# A nanobody against a Cellulosimicrobium VOC family protein

The target is a VOC family protein from Cellulosimicrobium. Its site consists of a helix, the loop residue just before it and the adjoining strands. The binder is a 122-residue nanobody.

Target sequence: MTMSVDVVTIDTTDVAVLSAWWAEQTGSRVRPGATTSFAMIDDASGVRIGFRYVADPTPGKNRAHLDLVTDDYEAESVRLQAAGATLVGRYVVDHYAWSTFTDPEGNEFCLSARRD

Starting nanobody: EVQLQASGGGFVQPGGSLRLSCAASGSTSSIDAMGWFRQAPGKEREFVSAIFLDSSGRSYYADSVKGRFTISRDNSKNTVYLQMNSLRAEDTATYYCAPFYVYSNGENKRYWGQGTQVTVSS

The two are predicted to dock like this:
Amino acid sequence: MTMSVDVVTIDTTDVAVLSAWWAEQTGSRVRPGATTSFAMIDDASGVRIGFRYVADPTPGKNRAHLDLVTDDYEAESVRLQAAGATLVGRYVVDHYAWSTFTDPEGNEFCLSARRD
Amino acid sequence: EVQLQASGGGFVQPGGSLRLSCAASGSTSSIDAMGWFRQAPGKEREFVSAIFLDSSGRSYYADSVKGRFTISRDNSKNTVYLQMNSLRAEDTATYYCAPFYVYSNGENKRYWGQGTQVTVSS
Repeated sequence: MTMSVDVVTIDTTDVAVLSAWWAEQTGSRVRPGATTSFAMIDDASGVRIGFRYVADPTPGKNRAHLDLVTDDYEAESVRLQAAGATLVGRYVVDHYAWSTFTDPEGNEFCLSARRD
Repeated sequence: EVQLQASGGGFVQPGGSLRLSCAASGSTSSIDAMGWFRQAPGKEREFVSAIFLDSSGRSYYADSVKGRFTISRDNSKNTVYLQMNSLRAEDTATYYCAPFYVYSNGENKRYWGQGTQVTVSS
């Protein structure tokens, strides 16, 4: 008997704003029935991302973050910054390169190019 | 330190045209793209357009301006331009230019200068 990931939940002080932001970046929609306490989106791969209201989220760097891939790394990097993400840094290890951004609430996530 | 100077705003009738300029000075070698944001009174600042400064010259537009605005660049002058055609009342805003970075840690916060005012009214 085992378990599987069903939803990755991000704590937030503003469910409507953060869920809408992530829906836009992932090309998805906020599911019907969203409240000020909770919302959910599905990304293109079918991964579910939840957004749960907390009044006082844990400060500092998030201990877990999303790693996202895109077909045009340069274009997506510019689009994310235009959309309100902040570029933290770019990193290269071996043949992998990625950038780390924060979302509008300061959660770090990584973006890399989809490999062929 | 990068400094961006926006200019070219003014008054125009609906359906009219304006051309904005953004000249960059200072430490410009790390900038990967330049573009425009706008902010109307009482509204959040929003993205308008950006153009890559590399040989590709790829450009991007917000849906609300696509087909009406054209961004271009003159790398010899470190300047980008926004040609705004078919202007509408909803285009009334202060327009700000901004740098974009892909390959460097060039910015953790944006600094919005004075911008240039565009007013579209009859």

Numbering runs sequentially along each chain, without an antibody scheme. All structures and binding effects here are computed estimates, not measurements.

At the start, the nanobody's framework residues F37, F47 and Y60 rest on the target helix at A82 and A75. CDR2 lies near target D72 and E74, and CDR3 reaches from the helix to target R90. Each mutant is compared with the parent, the best design so far, and its substitutions are kept only if it improves on that parent. Substituted residues always belong to the nanobody.

## A50G and Y101V

A50 grazes target V78, and the backbone of Y101 hydrogen-bonds to target Q81. Introduced into this binder, the pair is a large predicted setback. No reliable complex emerges. Glycine may loosen CDR2, or β-branched valine may disturb the CDR3 backbone.

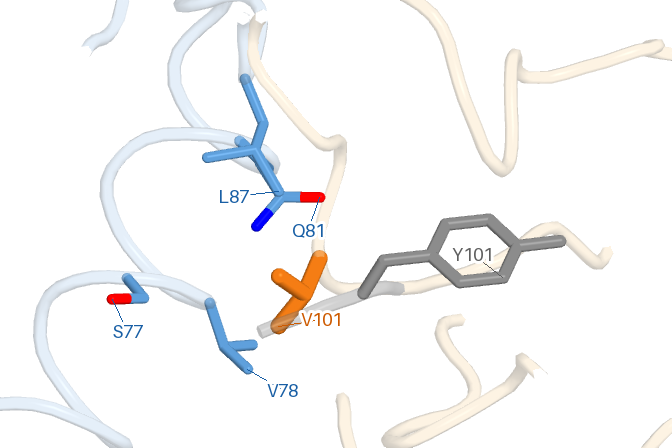
Y101V is overlaid on the parent's pose near target V78 and Q81, with the old side chain gray, the new one orange and target residues blue. Dashes in these pictures mark polar contacts in a single prediction; some don't hold up in repeat predictions, and the text doesn't count them.

## F100D and Y103F

F100 covers target V78, Q81 and A82, while Y103 hydrogen-bonds to target E74 and lies against E74 and R90. These substitutions sharply decrease predicted affinity. The binding mode becomes uncertain, plausibly because a charge meets a largely nonpolar patch and a hydroxyl disappears.

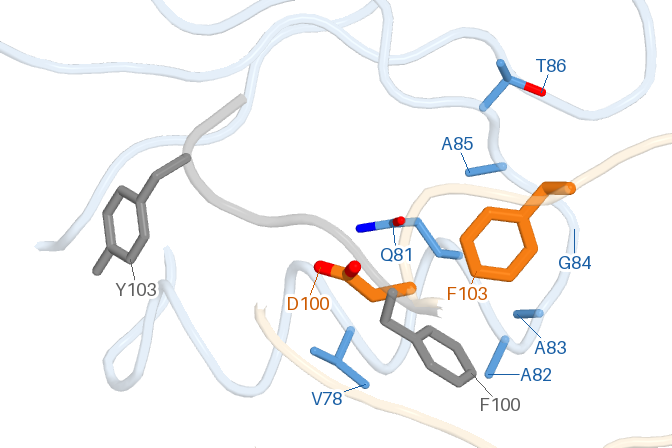
F100D and Y103F are overlaid on the parent's pose, with target V78, Q81 and A82.

## S55E, Y101F and E107D

S55 and E107 make no persistent target contact, and Y101 bonds to target Q81 through its backbone. The net result is improved predicted binding, and this mutant becomes the parent. F101 keeps the backbone bond, while E55 and D107 still have no regular partner. The contacts do not explain the gain.

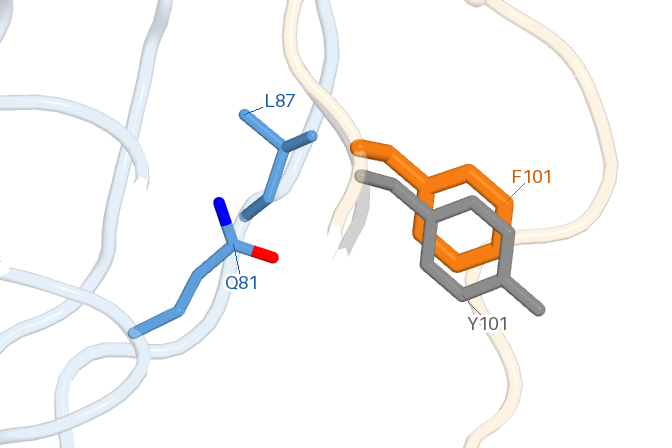
Y101F is shown with target Q81 and L87.

## F52M and F101Y

F52 lies against target E74 and V78, and F101 holds the backbone bond to Q81. When both substitutions enter the parent, predicted binding improves, so they are carried forward.

M52 touches only target E74, and the restored Y101 adds contact with L87. Nanobody Y60 gains a hydrogen bond to E74 and contact with V78, N108 bonds to Q81, and Y103 stops packing against R90. A flexible methionine may let its neighbors settle closer, though neither substitution is tested alone.

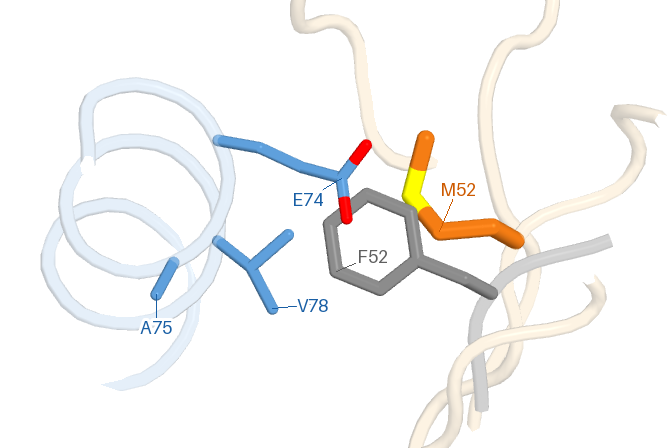
F52M is shown with target E74, A75 and V78.

## V102A, G106V and N108W

V102 contacts target Y73, E74 and S77, and G106 brushes L87. N108 hydrogen-bonds to target Q81 and the backbone of A85 and L87. With these substitutions, the binder is expected to underperform the parent.

The pose shifts. A102 makes backbone bonds to target Y73 and S77, but V106 has no lasting contact and W108 only skims Q81. Nanobody R58 loses its salt bridge to E74, and D32 approaches that like charge. The lost polar pairings probably outweigh the new ones.

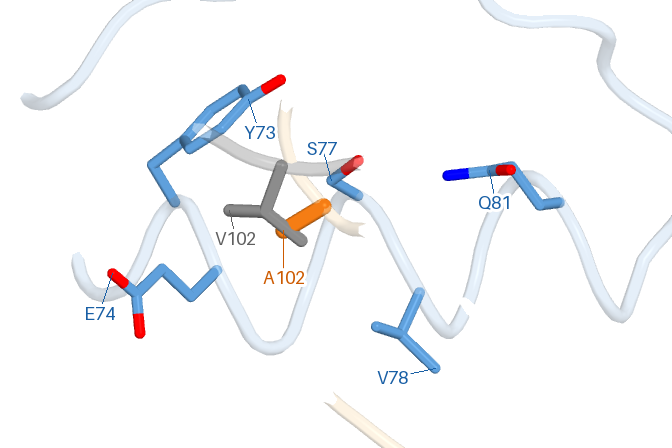
V102A is shown with target Y73, E74 and S77.

## R58H, V102T and Y103E

R58 forms salt bridges with target D72 and E74, while V102 and Y103 both contact Y73 and E74. In this mutant, the predicted association is far weaker than in the parent. No dependable pose is found. Removing a positive charge and adding a negative one probably suits this acidic patch poorly.

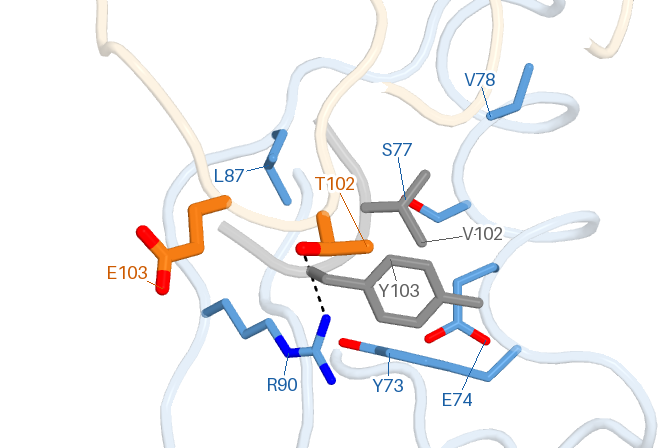
V102T and Y103E are shown with target Y73, E74 and R90.

## M52I and V102F

M52 touches target E74, and V102 sits against Y73, E74 and S77. Introduced together, the substitutions are a predicted improvement, and the mutant becomes the parent.

I52 contacts target V78. F102 spreads over E74, S77 and V78 and bonds to Y73 through its backbone. Nanobody Y103 regains target R90 and R110 meets Q81, although the Y60–E74 and N108–Q81 hydrogen bonds are lost. Better nonpolar coverage of V78, to which both substitutions contribute, is a likely reason.

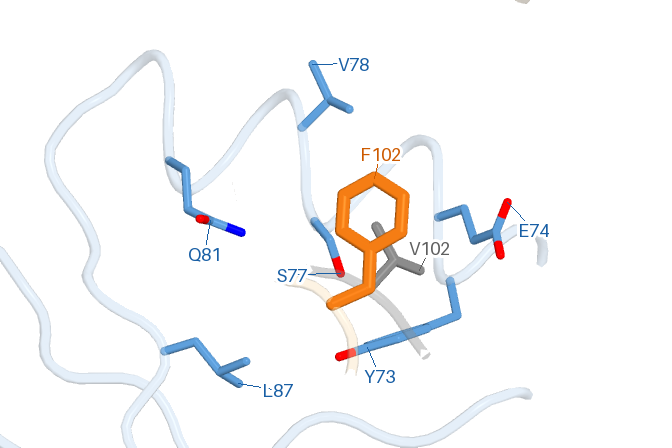
V102F is shown with target Y73, E74, S77 and V78.

## F102Y and Y103R

F102 lies along the target helix, and Y103 contacts target Y73, E74 and R90. The changes greatly reduce predicted affinity. The complex is poorly defined: the added hydroxyl may lack room, or arginine may be repelled by target R90.

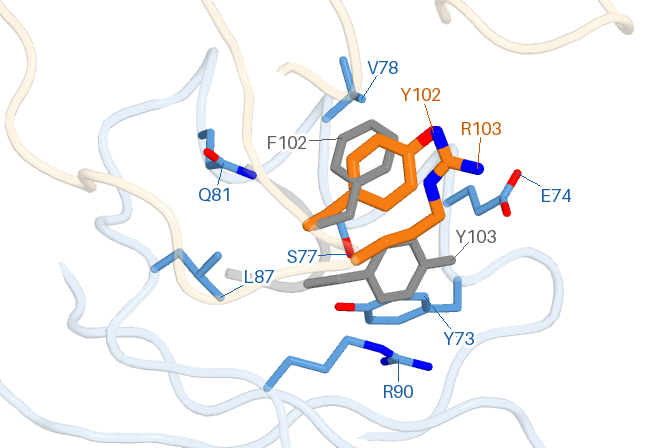
F102Y and Y103R are shown with target Y73, E74, V78 and R90.

## R58M, F102G and G106M

R58 pairs with target D72 and E74, F102 covers the helix, and G106 grazes target V88. The upshot is much poorer predicted binding. No convincing pose remains, consistent with losing both a charge pairing and a broad ring.

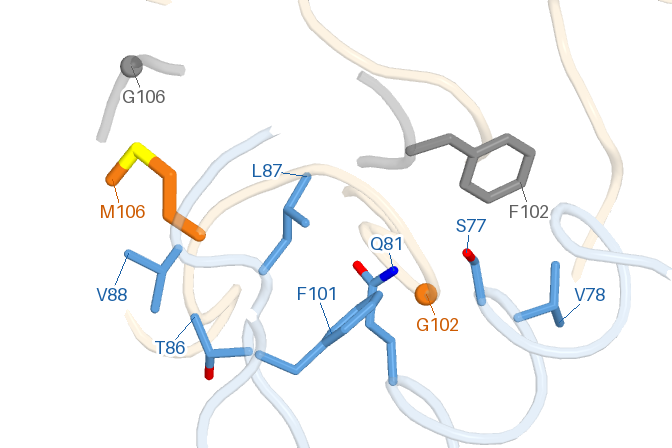
F102G and G106M are overlaid on the parent's pose, with target S77, V78, L87 and V88.

## R58I and F100Y

R58 bridges target D72 and E74, and F100 covers V78, Q81 and A82. When these substitutions enter the parent, predicted binding declines steeply. The nanobody's placement is unresolved. Isoleucine cannot form salt bridges, and tyrosine may bury an unpartnered hydroxyl.

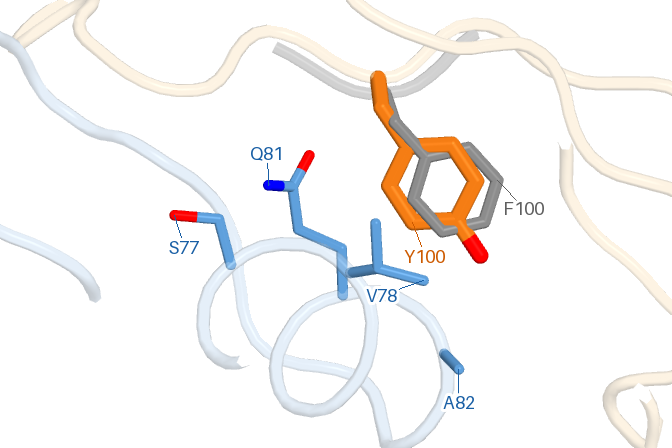
F100Y is overlaid on the parent's pose, with target V78, Q81 and A82.

## I52R, Y103E and S104G

I52 contacts target V78, Y103 hydrogen-bonds to E74, and S104 skims the target strand from L87 to R90. With these changes, the binder is expected to fall far short of the parent. No trustworthy complex forms. Arginine beside nonpolar V78 and glutamate beside acidic E74 are both plausible mismatches.

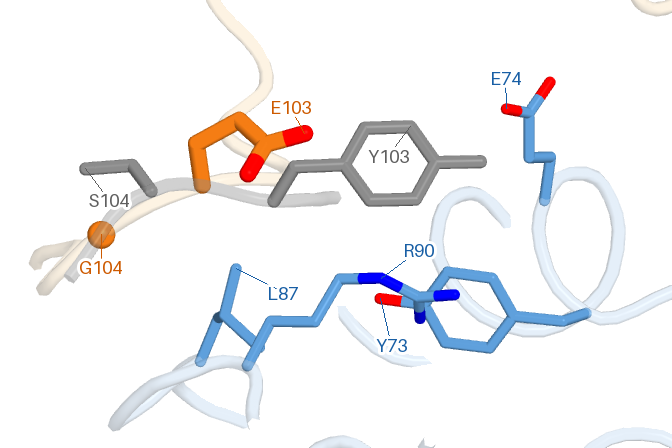
Y103E and S104G are shown with target Y73, E74, L87 and R90.

## Y101D, F102L and N105F

Y101 bonds to target Q81, F102 lies on the helix, and N105 hydrogen-bonds to the backbone of target R90. In this mutant, modelled binding is far weaker. Its pose is uncertain, perhaps because two neighboring rings are gone and the phenylalanine side chain at 105 cannot hydrogen-bond.

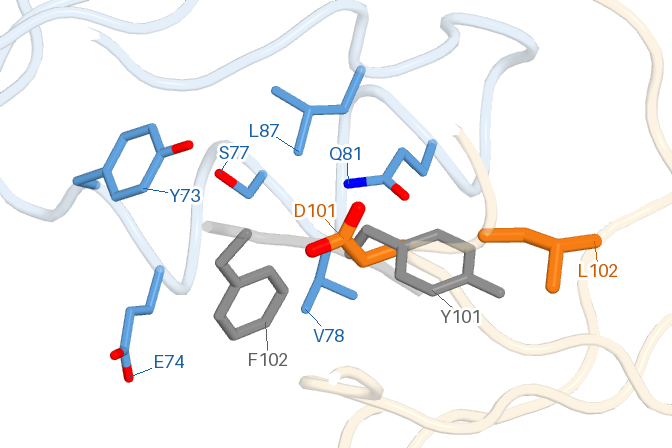
Y101D and F102L are overlaid on the parent's pose, with target E74, V78 and Q81.

## N105R and G106S

N105 bonds to the backbone of target R90, and G106 lightly touches V88. Introduced into the parent, the pair is a severe predicted setback.

R105 merely brushes target G89 and Y91, and S106 finds no stable partner. Nanobody N108 loses its bond to the L87 backbone, R110 stops packing against Q81, and I52 trades V78 for E74. This stretch of CDR3 seems to need compact residues to follow the target strand.

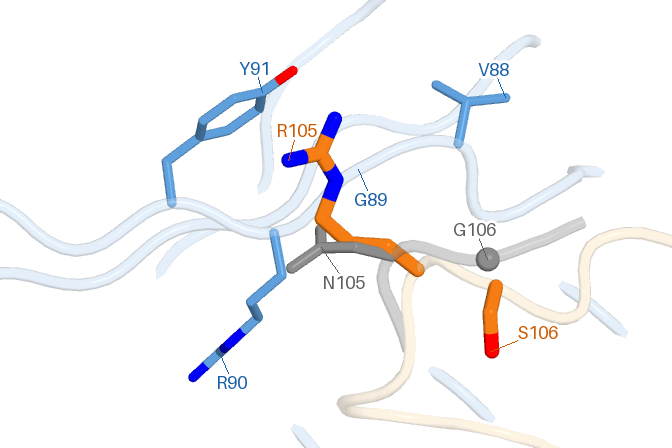
N105R and G106S are shown with target V88, G89, R90 and Y91.

## Y101V, F102V and S104R

Y101 and F102 make backbone bonds to target Q81 and Y73, respectively, and S104 skims the strand. The substitutions strongly decrease predicted affinity. No clear binding mode survives. Earlier parents accommodate V102, so suspicion falls more on the lost ring at 101 or on arginine near target R90.

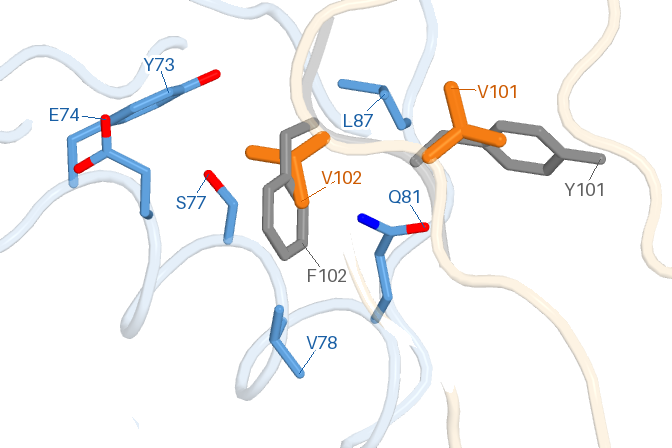
Y101V and F102V are shown with target Y73, V78 and Q81.

## F100L, Y103W and G106A

F100 covers target V78, Q81 and A82, Y103 spans Y73, E74 and R90, and G106 grazes V88. The verdict is far poorer predicted binding. The mutant has no well-defined pose despite fairly conservative chemistry, suggesting that exact shape matters at one or more of these positions.

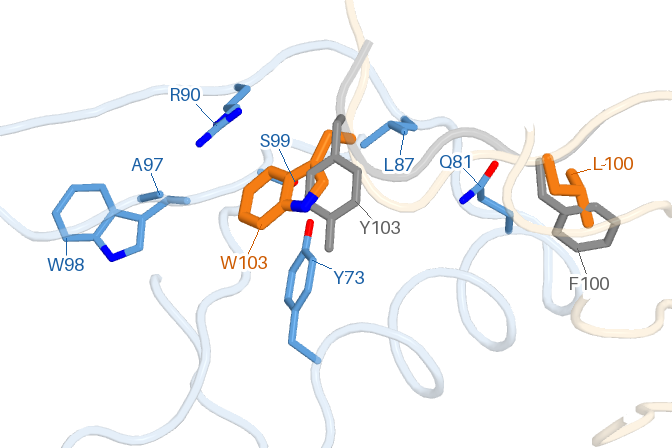
F100L and Y103W are shown with target Y73, Q81, L87 and R90.

## N108M and R110N

N108 and R110 hydrogen-bond to the target backbone at L87 and Q81, respectively. When both are replaced, predicted binding drops sharply.

M108 rests against target Q81, N110 has no consistent contact, and both bonds vanish. The N105 bond to target R90 and the I52 contact with V78 go too. These polar anchors probably help position the whole loop.

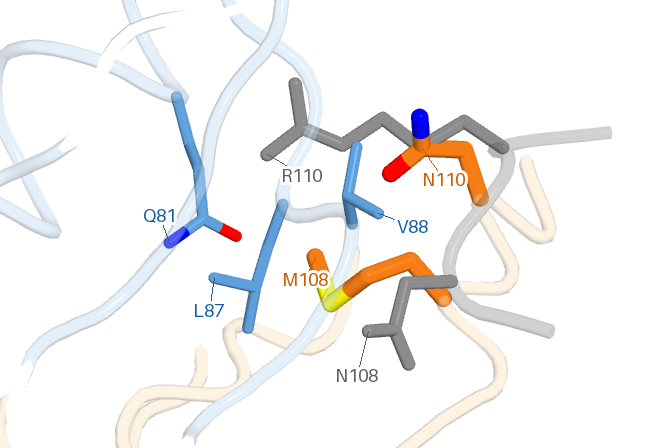
N108M and R110N are shown with target Q81, L87 and V88.

## R58Y and Y101L

R58 pairs with target D72 and E74, and Y101 bonds to Q81. With these substitutions, the binder is expected to trail the parent badly. Its pose cannot be assigned reliably. Tyrosine lacks the charge for salt bridges, and leucine may support the loop less well than a ring.

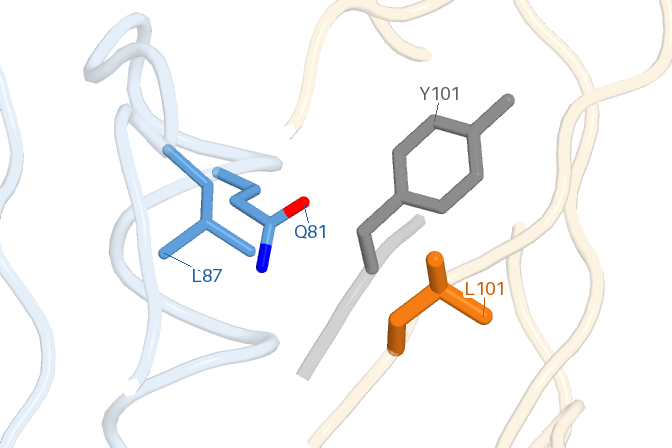
Y101L is shown with target Q81 and L87.

## D54T and Y103F

D54 sits near the like charge of target E74, to which Y103 hydrogen-bonds. In this mutant, predicted binding is much weaker than in the parent.

T54 only brushes target E74. F103 keeps R90 but loses Y73 and E74, including the hydrogen bond. Removing a repulsion would ordinarily help, so the missing hydroxyl is the likelier cause, though it is not isolated.

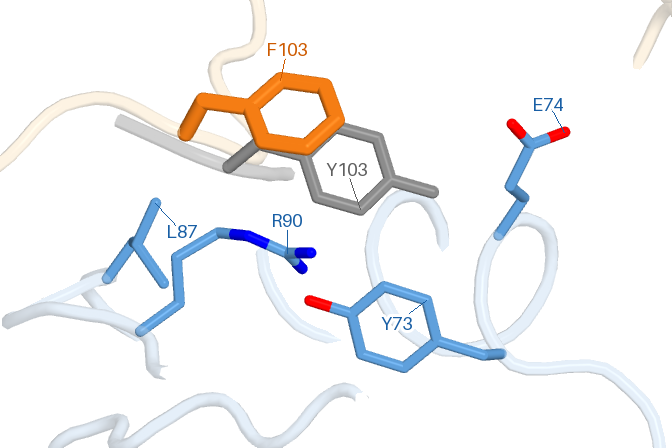
Y103F is shown with target Y73, E74 and R90.

## What the target wants from a binder

The best design is the M52I and V102F mutant, which differs from the start by F52I, S55E, V102F and E107D. It has a confidently modelled interface and is predicted to bind far better than the starting nanobody.

Final sequence: EVQLQASGGGFVQPGGSLRLSCAASGSTSSIDAMGWFRQAPGKEREFVSAIILDESGRSYYADSVKGRFTISRDNSKNTVYLQMNSLRAEDTATYYCAPFYFYSNGDNKRYWGQGTQVTVSS

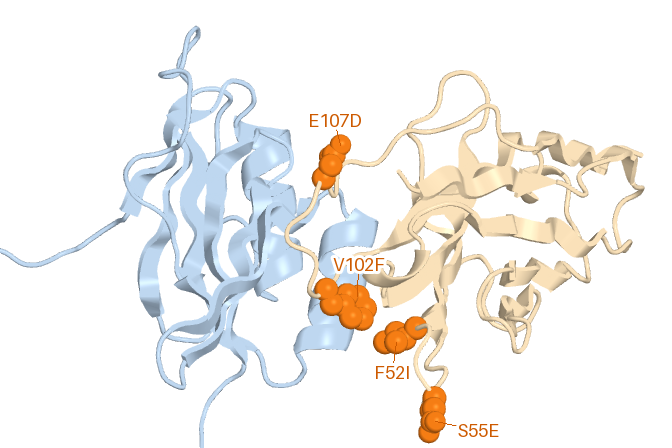
The final complex shows the target in pale blue, the binder in pale orange and side chains that differ from the start as orange spheres.

Because substitutions come in groups, preferences at single positions are inferences. The predictions favor nonpolar coverage of the target helix at A75, V78 and A82, supplied by nanobody F37, F47, I52, Y60, F100 and F102. They also favor an aromatic ring at nanobody position 101, either phenylalanine or tyrosine.

At the target's acidic D72 and E74, they favor the positive charge of nanobody R58 and the hydroxyl-bearing ring of Y103. Nanobody N105, N108 and R110 supply hydrogen bonds to the target backbone, with glycine preferred at 106.

The modelled results argue against adding charge over V78, adding acid beside E74, or crowding the target strand with bulky side chains. Even close analogues call for caution, since every mutant that replaces nanobody R58, F100 or Y103 is predicted to bind far worse than its parent.